Researcher: Which surface of the target, a helix-turn-helix domain-containing protein, does this minibinder cover?

The target sequence is MLAYGFDLDTNMNFEERLLRALDEAGISQSELGRRVGVNSQTVSNWCNTGNFPRKEKLALFPEALGKPLYWFFLTDEEESYLKATSESKTVLNEKQAALLEIFDQLPEVEQTRFIELASNRLEELDKFMAEFLSKRKIEPSPTKD

The starting binder, 63 residues long, is MDEIIDRLVDVVLERRRIARTIRRLIERGGPEAGRQLVEYMRRQREAAREFHQLVMALARAEQ

Predicted starting complex, target first:
Amino acid sequence: MLAYGFDLDTNMNFEERLLRALDEAGISQSELGRRVGVNSQTVSNWCNTGNFPRKEKLALFPEALGKPLYWFFLTDEEESYLKATSESKTVLNEKQAALLEIFDQLPEVEQTRFIELASNRLEELDKFMAEFLSKRKIEPSPTKD
Amino acid sequence: MDEIIDRLVDVVLERRRIARTIRRLIERGGPEAGRQLVEYMRRQREAAREFHQLVMALARAEQ
Repeated sequence: MLAYGFDLDTNMNFEERLLRALDEAGISQSELGRRVGVNSQTVSNWCNTGNFPRKEKLALFPEALGKPLYWFFLTDEEESYLKATSESKTVLNEKQAALLEIFDQLPEVEQTRFIELASNRLEELDKFMAEFLSKRKIEPSPTKD
Repeated sequence: MDEIIDRLVDVVLERRRIARTIRRLIERGGPEAGRQLVEYMRRQREAAREFHQLVMALARAEQ
């Protein structure tokens, strides 16, 4: 769950996940179209051009494809995290385990303050990146063409 | 349940829009992009938190 690592890819995975679900279910794009009530070109657009299905069609995906709806929107890292918690165990790396042990020993008020501190640190890193970006791209941009 | 699913889709759409905006800001750079990046990174973290809360609620309901 790397905020900076996955932020650029979070919503670009839908097409890949849809294709993966079709493969795992063993059905064609045409068959998905029949199951959710759209033509096969609409399904092809979902898979290839990044067109996003309407909510009404998304609601049919779990039954049509055998995956819960949220699965289609997970990054691979989020999926790994969810599996680890579901299968019960501990797949925390050494830093995460140490942090949790310390956090659990804190009184509730201090736990809240610790979360605020960590959040503030993330904001500081954002400002650092913004400063870096600001200085690096002062040069004239090429035309879009 | 329907309300959670409705909110899930809304949050997903917001996350996608924020991610595209962040990508464009990073590609362009400059002082304005830097200022906007701070705001959009905050928005992205808030949306991700809500997404994960909704996912956990849905996962528990299926058990």

Modeller: It covers a hydrophobic patch formed by target Phe52, Leu69, Tyr70, Phe73 and Leu74, bordered by charged Lys55 and Glu78. The binder's two helices lie across this patch, and the binder also reaches the target stretch from Leu122 to Leu133. All structures and outcomes here are computed, not measured.

Researcher: Call the best design so far the template. What does the first trial, p.Arg45Tyr in binder helix 2, do to it?

Modeller: The swap is computed to be unfavorable. Arg45 rests against target Leu122 and forms a salt bridge with Asp126. The tyrosine variant has no reliable pose, so a poor fit for the rigid ring is only an inference.

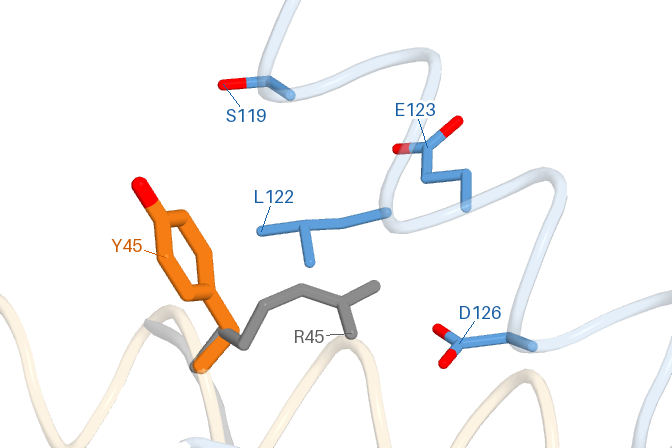
The p.Arg45Tyr variant is laid onto the earlier pose near target Leu122 and Asp126, with the old side chain gray, the new one orange and target residues blue. Dashes in these pictures mark polar contacts in a single prediction; the text counts only contacts that most of the models share.

Researcher: And p.Arg45Trp at the same position?

Modeller: Also a predicted loss. Again the variant cannot be placed with confidence, so what replaces arginine's contacts is unknown. Bulky aromatics may suit this site poorly, and the template keeps Arg45.

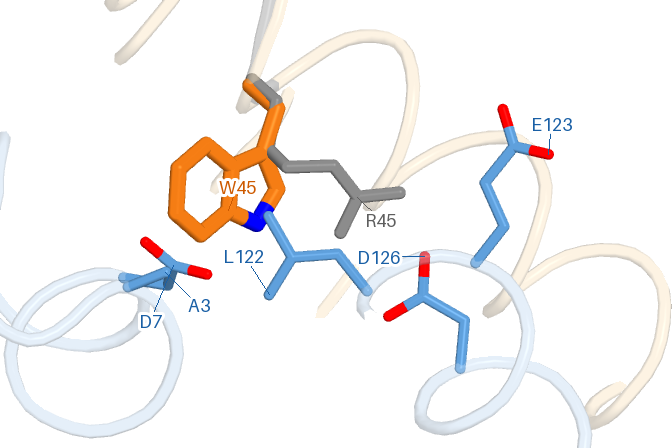
The p.Arg45Trp variant is laid onto the earlier pose near target Leu122, Glu123 and Asp126.

Researcher: What about p.Leu13Val in helix 1?

Modeller: Predicted binding is essentially unchanged. Both side chains lie against target Phe52, so the smaller one seems sufficient. Binder Gly30 adds a backbone hydrogen bond with target Arg136 without evident benefit. A tie leaves the template as it is.

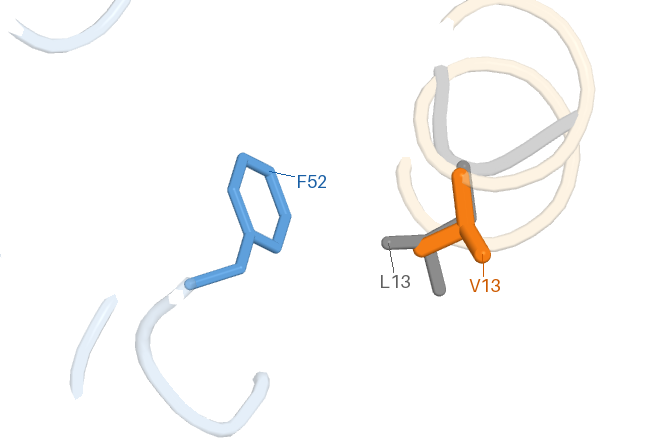
The p.Leu13Val swap is shown beside target Phe52.

Researcher: How does p.Ala59Arg, late in helix 2, fare?

Modeller: It gives a predicted gain and enters the template. Alanine only grazes target Tyr70, whereas arginine packs against both Tyr70 and Leu82. Its long hydrocarbon stem probably covers hydrophobic surface that a methyl group cannot reach.

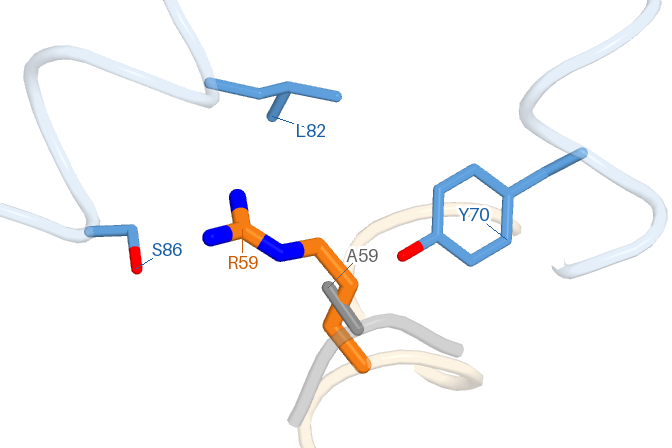
The p.Ala59Arg swap is shown with target Tyr70, Leu82 and Ser86.

Researcher: What follows from p.Leu37Met in helix 2?

Modeller: It is computed to be neutral, so leucine stays. Leucine contacts target Met129 and Ala130, while methionine meets Leu133 instead. That looks like an even trade of hydrophobic contacts.

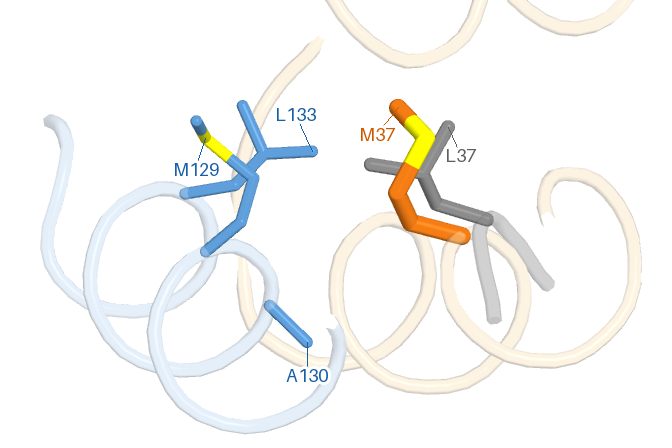
The p.Leu37Met swap is shown with target Met129, Ala130 and Leu133.

Researcher: And p.Arg42Lys, further along that helix?

Modeller: Predicted binding stays about level. Arginine forms a salt bridge with target Glu123, and lysine merely brushes Asp126. The template retains arginine, though its bridge appears to contribute little.

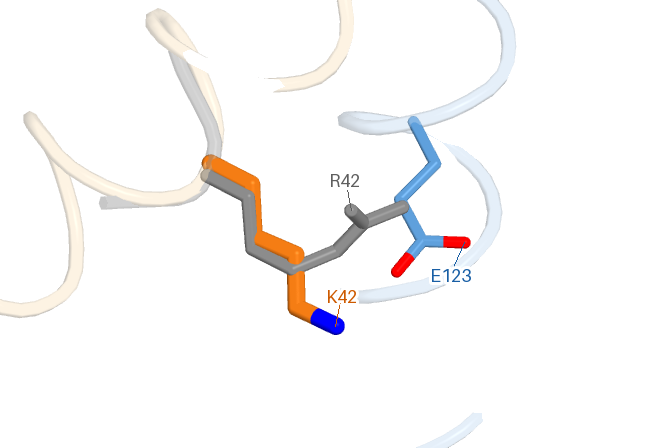
The p.Arg42Lys swap is shown beside target Glu123.

Researcher: Does p.Gln44Asn, also in helix 2, alter anything?

Modeller: There is no appreciable predicted change, and glutamine remains. It skims target Phe6, and the shorter asparagine skims Leu8, so neither amide seems to carry much of the interface.

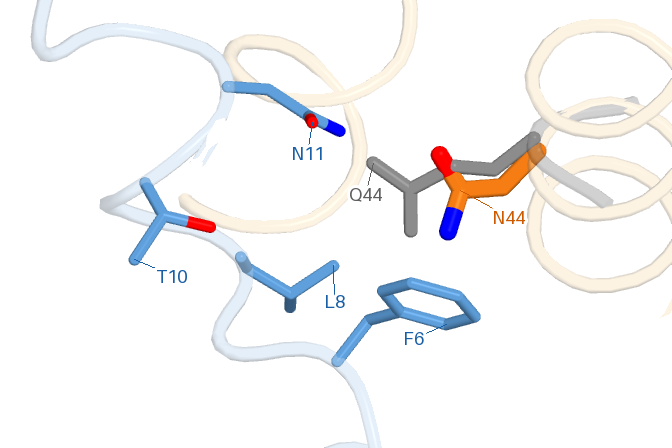
The p.Gln44Asn swap is shown with target Phe6, Leu8, Thr10 and Asn11.

Researcher: The next trial pairs p.Leu25Phe in helix 1 with p.Arg59Lys in helix 2. What happens?

Modeller: Predicted binding is reduced, and neither is kept. Residue 25 hardly reaches target Leu133 in either form. Lys59 holds on to target Tyr70 but loses Leu82, and binder Ile26 loses a backbone hydrogen bond to target Arg136. Lysine's shorter reach is a plausible cause, but the swaps are not separated.

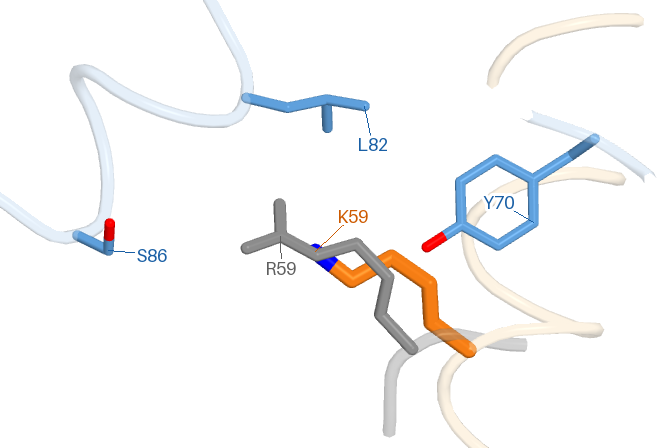
The p.Arg59Lys swap is shown with target Tyr70, Leu82 and Ser86.

Researcher: What about p.Glu62Ile at the end of helix 2?

Modeller: The prediction is a tie, so glutamate stays. It lightly touches target Pro68 and Tyr70, while isoleucine only grazes Pro68, apparently burying little. The salt bridge from binder Arg42 to target Glu123 disappears, again without clear cost.

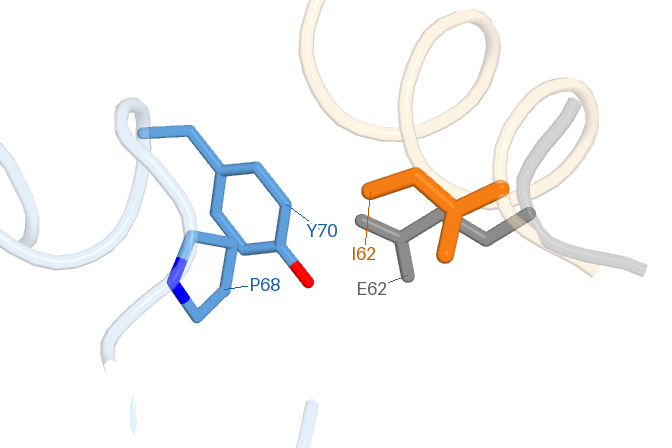
The p.Glu62Ile swap is shown with target Pro68 and Tyr70.

Researcher: And p.Gly34Glu, early in helix 2?

Modeller: This is computed to be favorable and is carried forward. Glycine scarcely meets target Ala130 and Ser134, whereas glutamate lies against Glu131 and Ser134. Binder Met41 also gains target Met129, although the Ile26 hydrogen bond and Arg42 salt bridge are lost from the binder's contacts. The added packing may help, as may replacing flexible glycine with a better helix former.

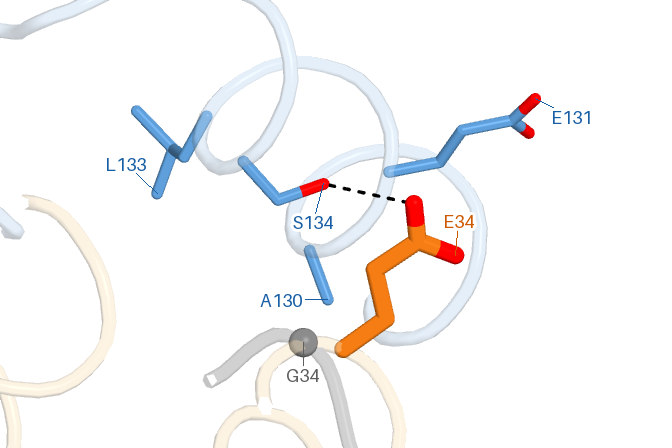
The p.Gly34Glu swap is shown with target Ala130, Glu131 and Ser134.

Researcher: How do p.Leu8Tyr in helix 1 and p.Leu37Tyr in helix 2 do together?

Modeller: They bring a predicted loss and are dropped. Residue 8 keeps target Leu69 and Phe73 but loses Tyr70. Residue 37 extends from target Ala130 to Asp126, Met129 and Leu133, and hydrogen bonds to Tyr4. Elsewhere some contacts form and others break, including that of binder Glu34 with target Glu131. The larger rings may disturb the overall fit, though neither can be blamed alone.

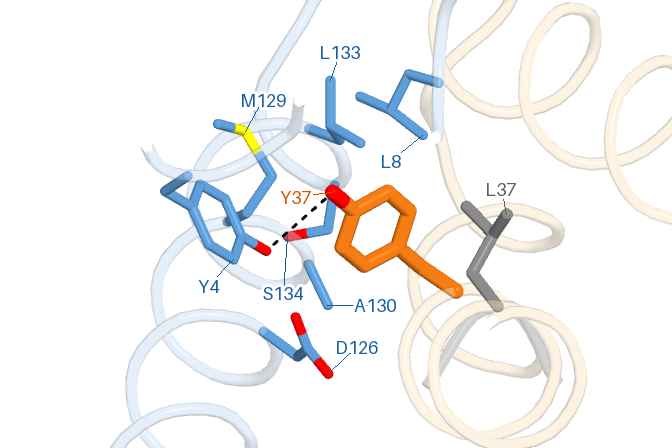
The p.Leu37Tyr swap is shown with target Tyr4, Asp126, Met129, Ala130 and Leu133.

Researcher: What of p.Asp6Glu with p.Arg15Asn, both in helix 1?

Modeller: Predicted binding is about the same, and the template stands. Glu6 preserves the salt bridge to target Lys55 and adds packing there. Asn15 keeps target Met12 but, being uncharged, loses the bridge to Glu78. The pose shifts: binder Asp2 and Ile5 engage target Lys55, while binder Leu8 leaves target Leu69 and Tyr70, and binder Val9 leaves target Leu58. These changes may cancel.

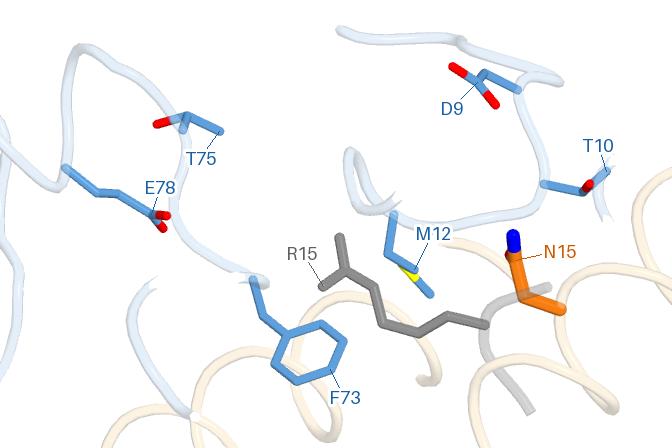
The p.Arg15Asn swap is shown with target Met12, Phe73 and Glu78.

Researcher: Back at the end of helix 2, what does p.Glu62Gln do?

Modeller: It is computed to be neutral and is not adopted. Glutamate's faint contact with target Pro68 and Tyr70 becomes a faint contact with Pro68 alone. In this pose, the charge seems unimportant.

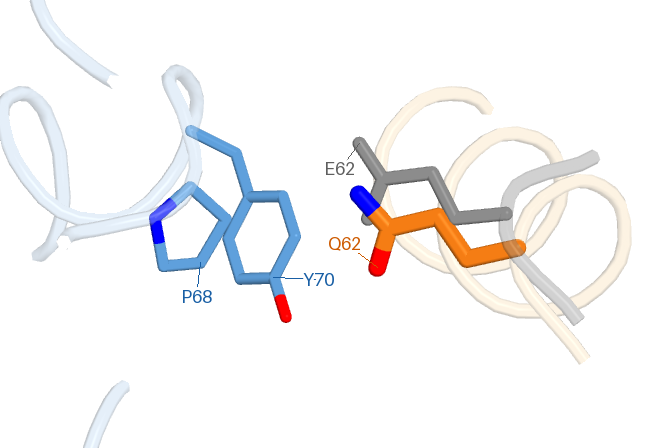
The p.Glu62Gln swap is shown with target Pro68 and Tyr70.

Researcher: And p.Phe51His in helix 2?

Modeller: Predicted binding is improved, making this the template. Phenylalanine contacts target Phe73, Leu74 and Glu78, while histidine keeps only Phe73. The binder shifts, bringing its Asp2 and Ile5 onto target Lys55 and giving up some packing by its Leu8 and Val9. A smaller, more polar ring may be easier to accommodate near target Glu78. However, the same contact changes elsewhere accompany the neutral trial at positions 6 and 15, so they do not fully explain the gain.

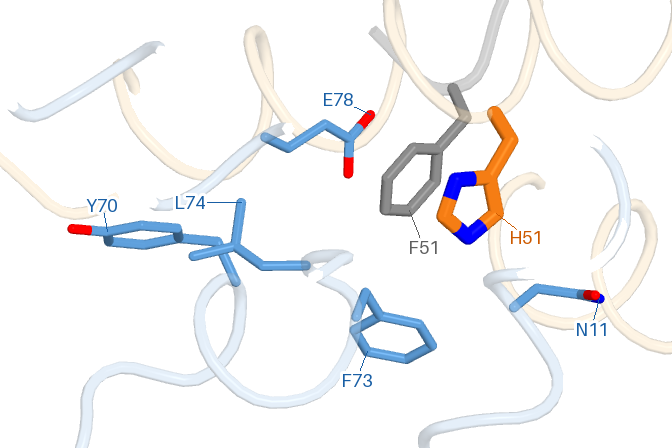
The p.Phe51His swap is shown with target Phe73, Leu74 and Glu78.

Researcher: What happens with p.Arg45Met in helix 2?

Modeller: Predicted binding holds steady, and arginine stays. Its packing on target Leu8 and Leu122 and its bridge to Asp126 give way to methionine contacts with target Phe6 and Ala130. The pose moves, and binder Ile26, Glu34 and Leu37 lose contacts. The bridge thus looks dispensable here. A flexible chain may fit where aromatic rings do not, although those trials use an earlier template.

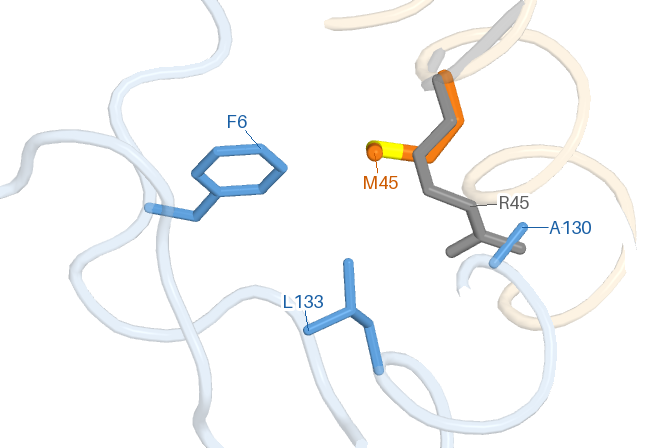
The p.Arg45Met swap is shown near target Phe6, Ala130 and Leu133, with the old binder laid onto the new pose.

Researcher: How about p.Asp6Leu in helix 1 together with p.Leu37Arg in helix 2?

Modeller: The pair is a predicted gain, and both join the template. Leu6 still lies against target Lys55, without aspartate's salt bridge. Arg37 gives up leucine's contact with target Ala130 and finds no stable partner. As the pose shifts, binder Ile26, Glu34 and Val38 lose packing on target Leu133, Glu131 and Asp126, respectively. Leucine may suit lysine's hydrocarbon stem, and arginine may suit an exposed site, but neither swap can be credited separately.

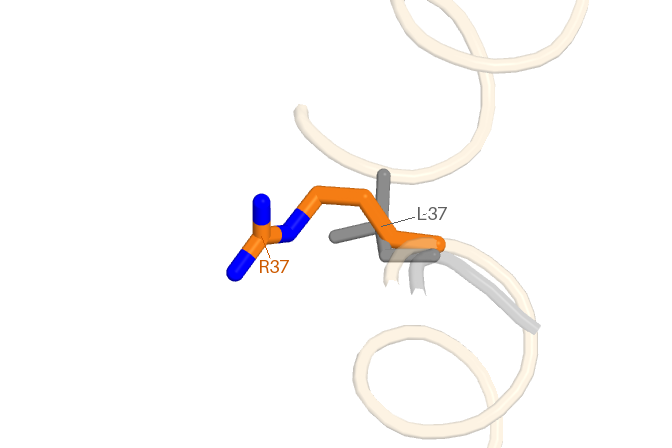
The p.Leu37Arg swap is shown with the old binder laid onto the new pose and no target residue close enough to draw.

Researcher: What does p.Leu58Met in helix 2 give?

Modeller: A predicted loss, so leucine is retained. Methionine keeps target Leu69 and Tyr70 and adds Phe73. In the shifted pose, binder His51 hydrogen bonds to the backbone of target Phe73, and binder Val55 meets target Tyr70. These added contacts do not explain the result. Branched leucine may simply fit better.

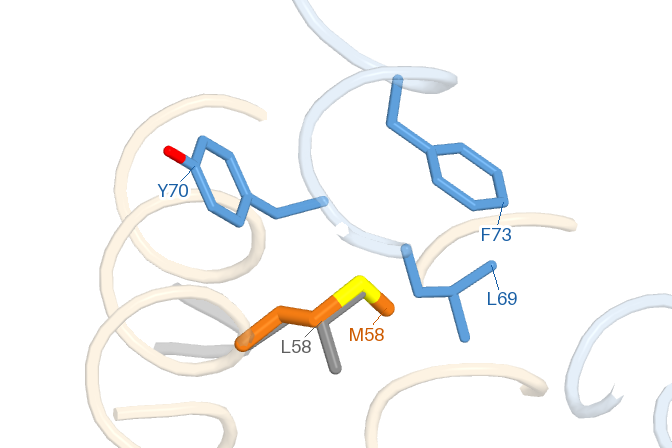
The p.Leu58Met swap is shown with target Leu69, Tyr70 and Phe73.

Researcher: And p.Val9Phe in helix 1?

Modeller: That is computed to be unfavorable, and valine stays. Valine rests on target Phe52, while phenylalanine also reaches target Leu58 and Phe73. The binder moves and gains helix 2 contacts, but its Asp2 loses the bridge to target Lys55, and its Ile5 leaves target Lys55 and Leu69. The ring plausibly levers the start of helix 1 away.

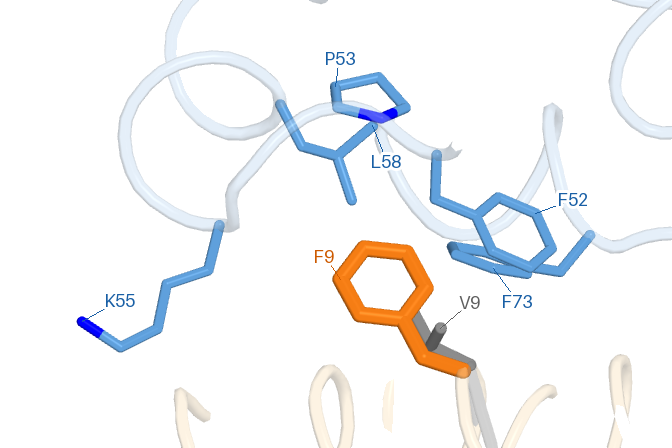
The p.Val9Phe swap is shown near target Phe52, Lys55, Leu58 and Phe73, with the old binder laid onto the new pose.

Researcher: What is the outcome of p.Ala48Ile in helix 2?

Modeller: Predicted binding is reduced, so the template keeps alanine, which has no persistent target contact. Isoleucine reaches target Tyr4, and the pose shifts, with binder His51 and Val55 gaining the same contacts as with p.Leu58Met. The cause is unclear from the contacts, though added bulk or isoleucine's lower helix propensity could matter.

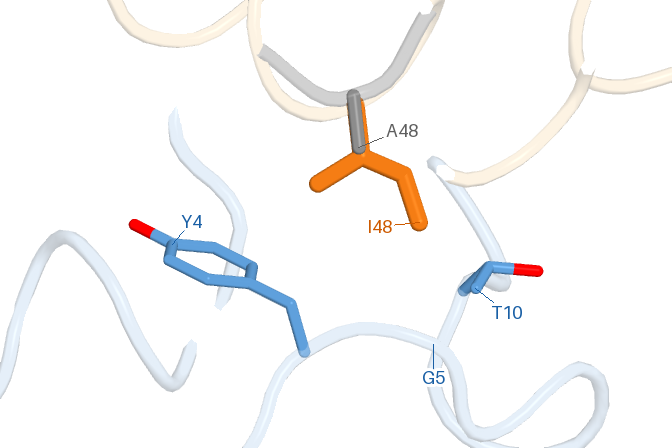
The p.Ala48Ile swap is shown near target Tyr4, Gly5 and Thr10, with the old binder laid onto the new pose.

Researcher: Which design ranks best overall?

Modeller: The one carrying p.Asp6Leu, p.Gly34Glu, p.Leu37Arg, p.Phe51His and p.Ala59Arg. Its predicted binding is far better than the starting design's, and its interface is modelled with confidence.

Its sequence is MDEIILRLVDVVLERRRIARTIRRLIERGGPEAERQRVEYMRRQREAAREHHQLVMALRRAEQ

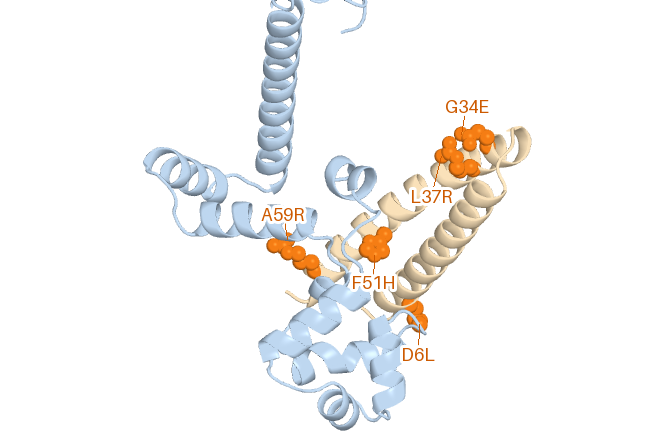
The whole final complex shows the target in pale blue, the binder in pale orange and side chains that differ from the start as orange spheres.

Researcher: So what does this target want from a binder?

Modeller: The predictions favor compact aliphatic side chains over the hydrophobic patch. In helix 1, binder Leu8, Val9 and Val12 cover target Phe52 and Phe73, while Ile5 and Leu6 lie along target Lys55. In helix 2, binder Val55 and Leu58 cover target Leu69, Tyr70, Phe73 and Leu74, and histidine is preferred to phenylalanine at position 51.

Around the patch, they favor polar side chains with enough reach. Binder Asp2 and Arg16 form salt bridges with target Lys55 and Glu15, and binder His52 hydrogen bonds to target Glu78. Binder Arg59 spans target Tyr70 and Leu82, while binder Glu62, in the final pose, hydrogen bonds to the backbone of target Leu69 and Tyr70. Further away, glutamate is preferred to glycine at binder position 34, and Arg37 is supported only together with Leu6.

The predictions argue against aromatic rings at binder positions 9 and 45, tyrosines at 8 and 37 together, isoleucine at 48 and methionine at 58. Several of these add contacts yet reduce predicted binding, so side chains that fit the existing pose look preferable to those that merely touch more of the target.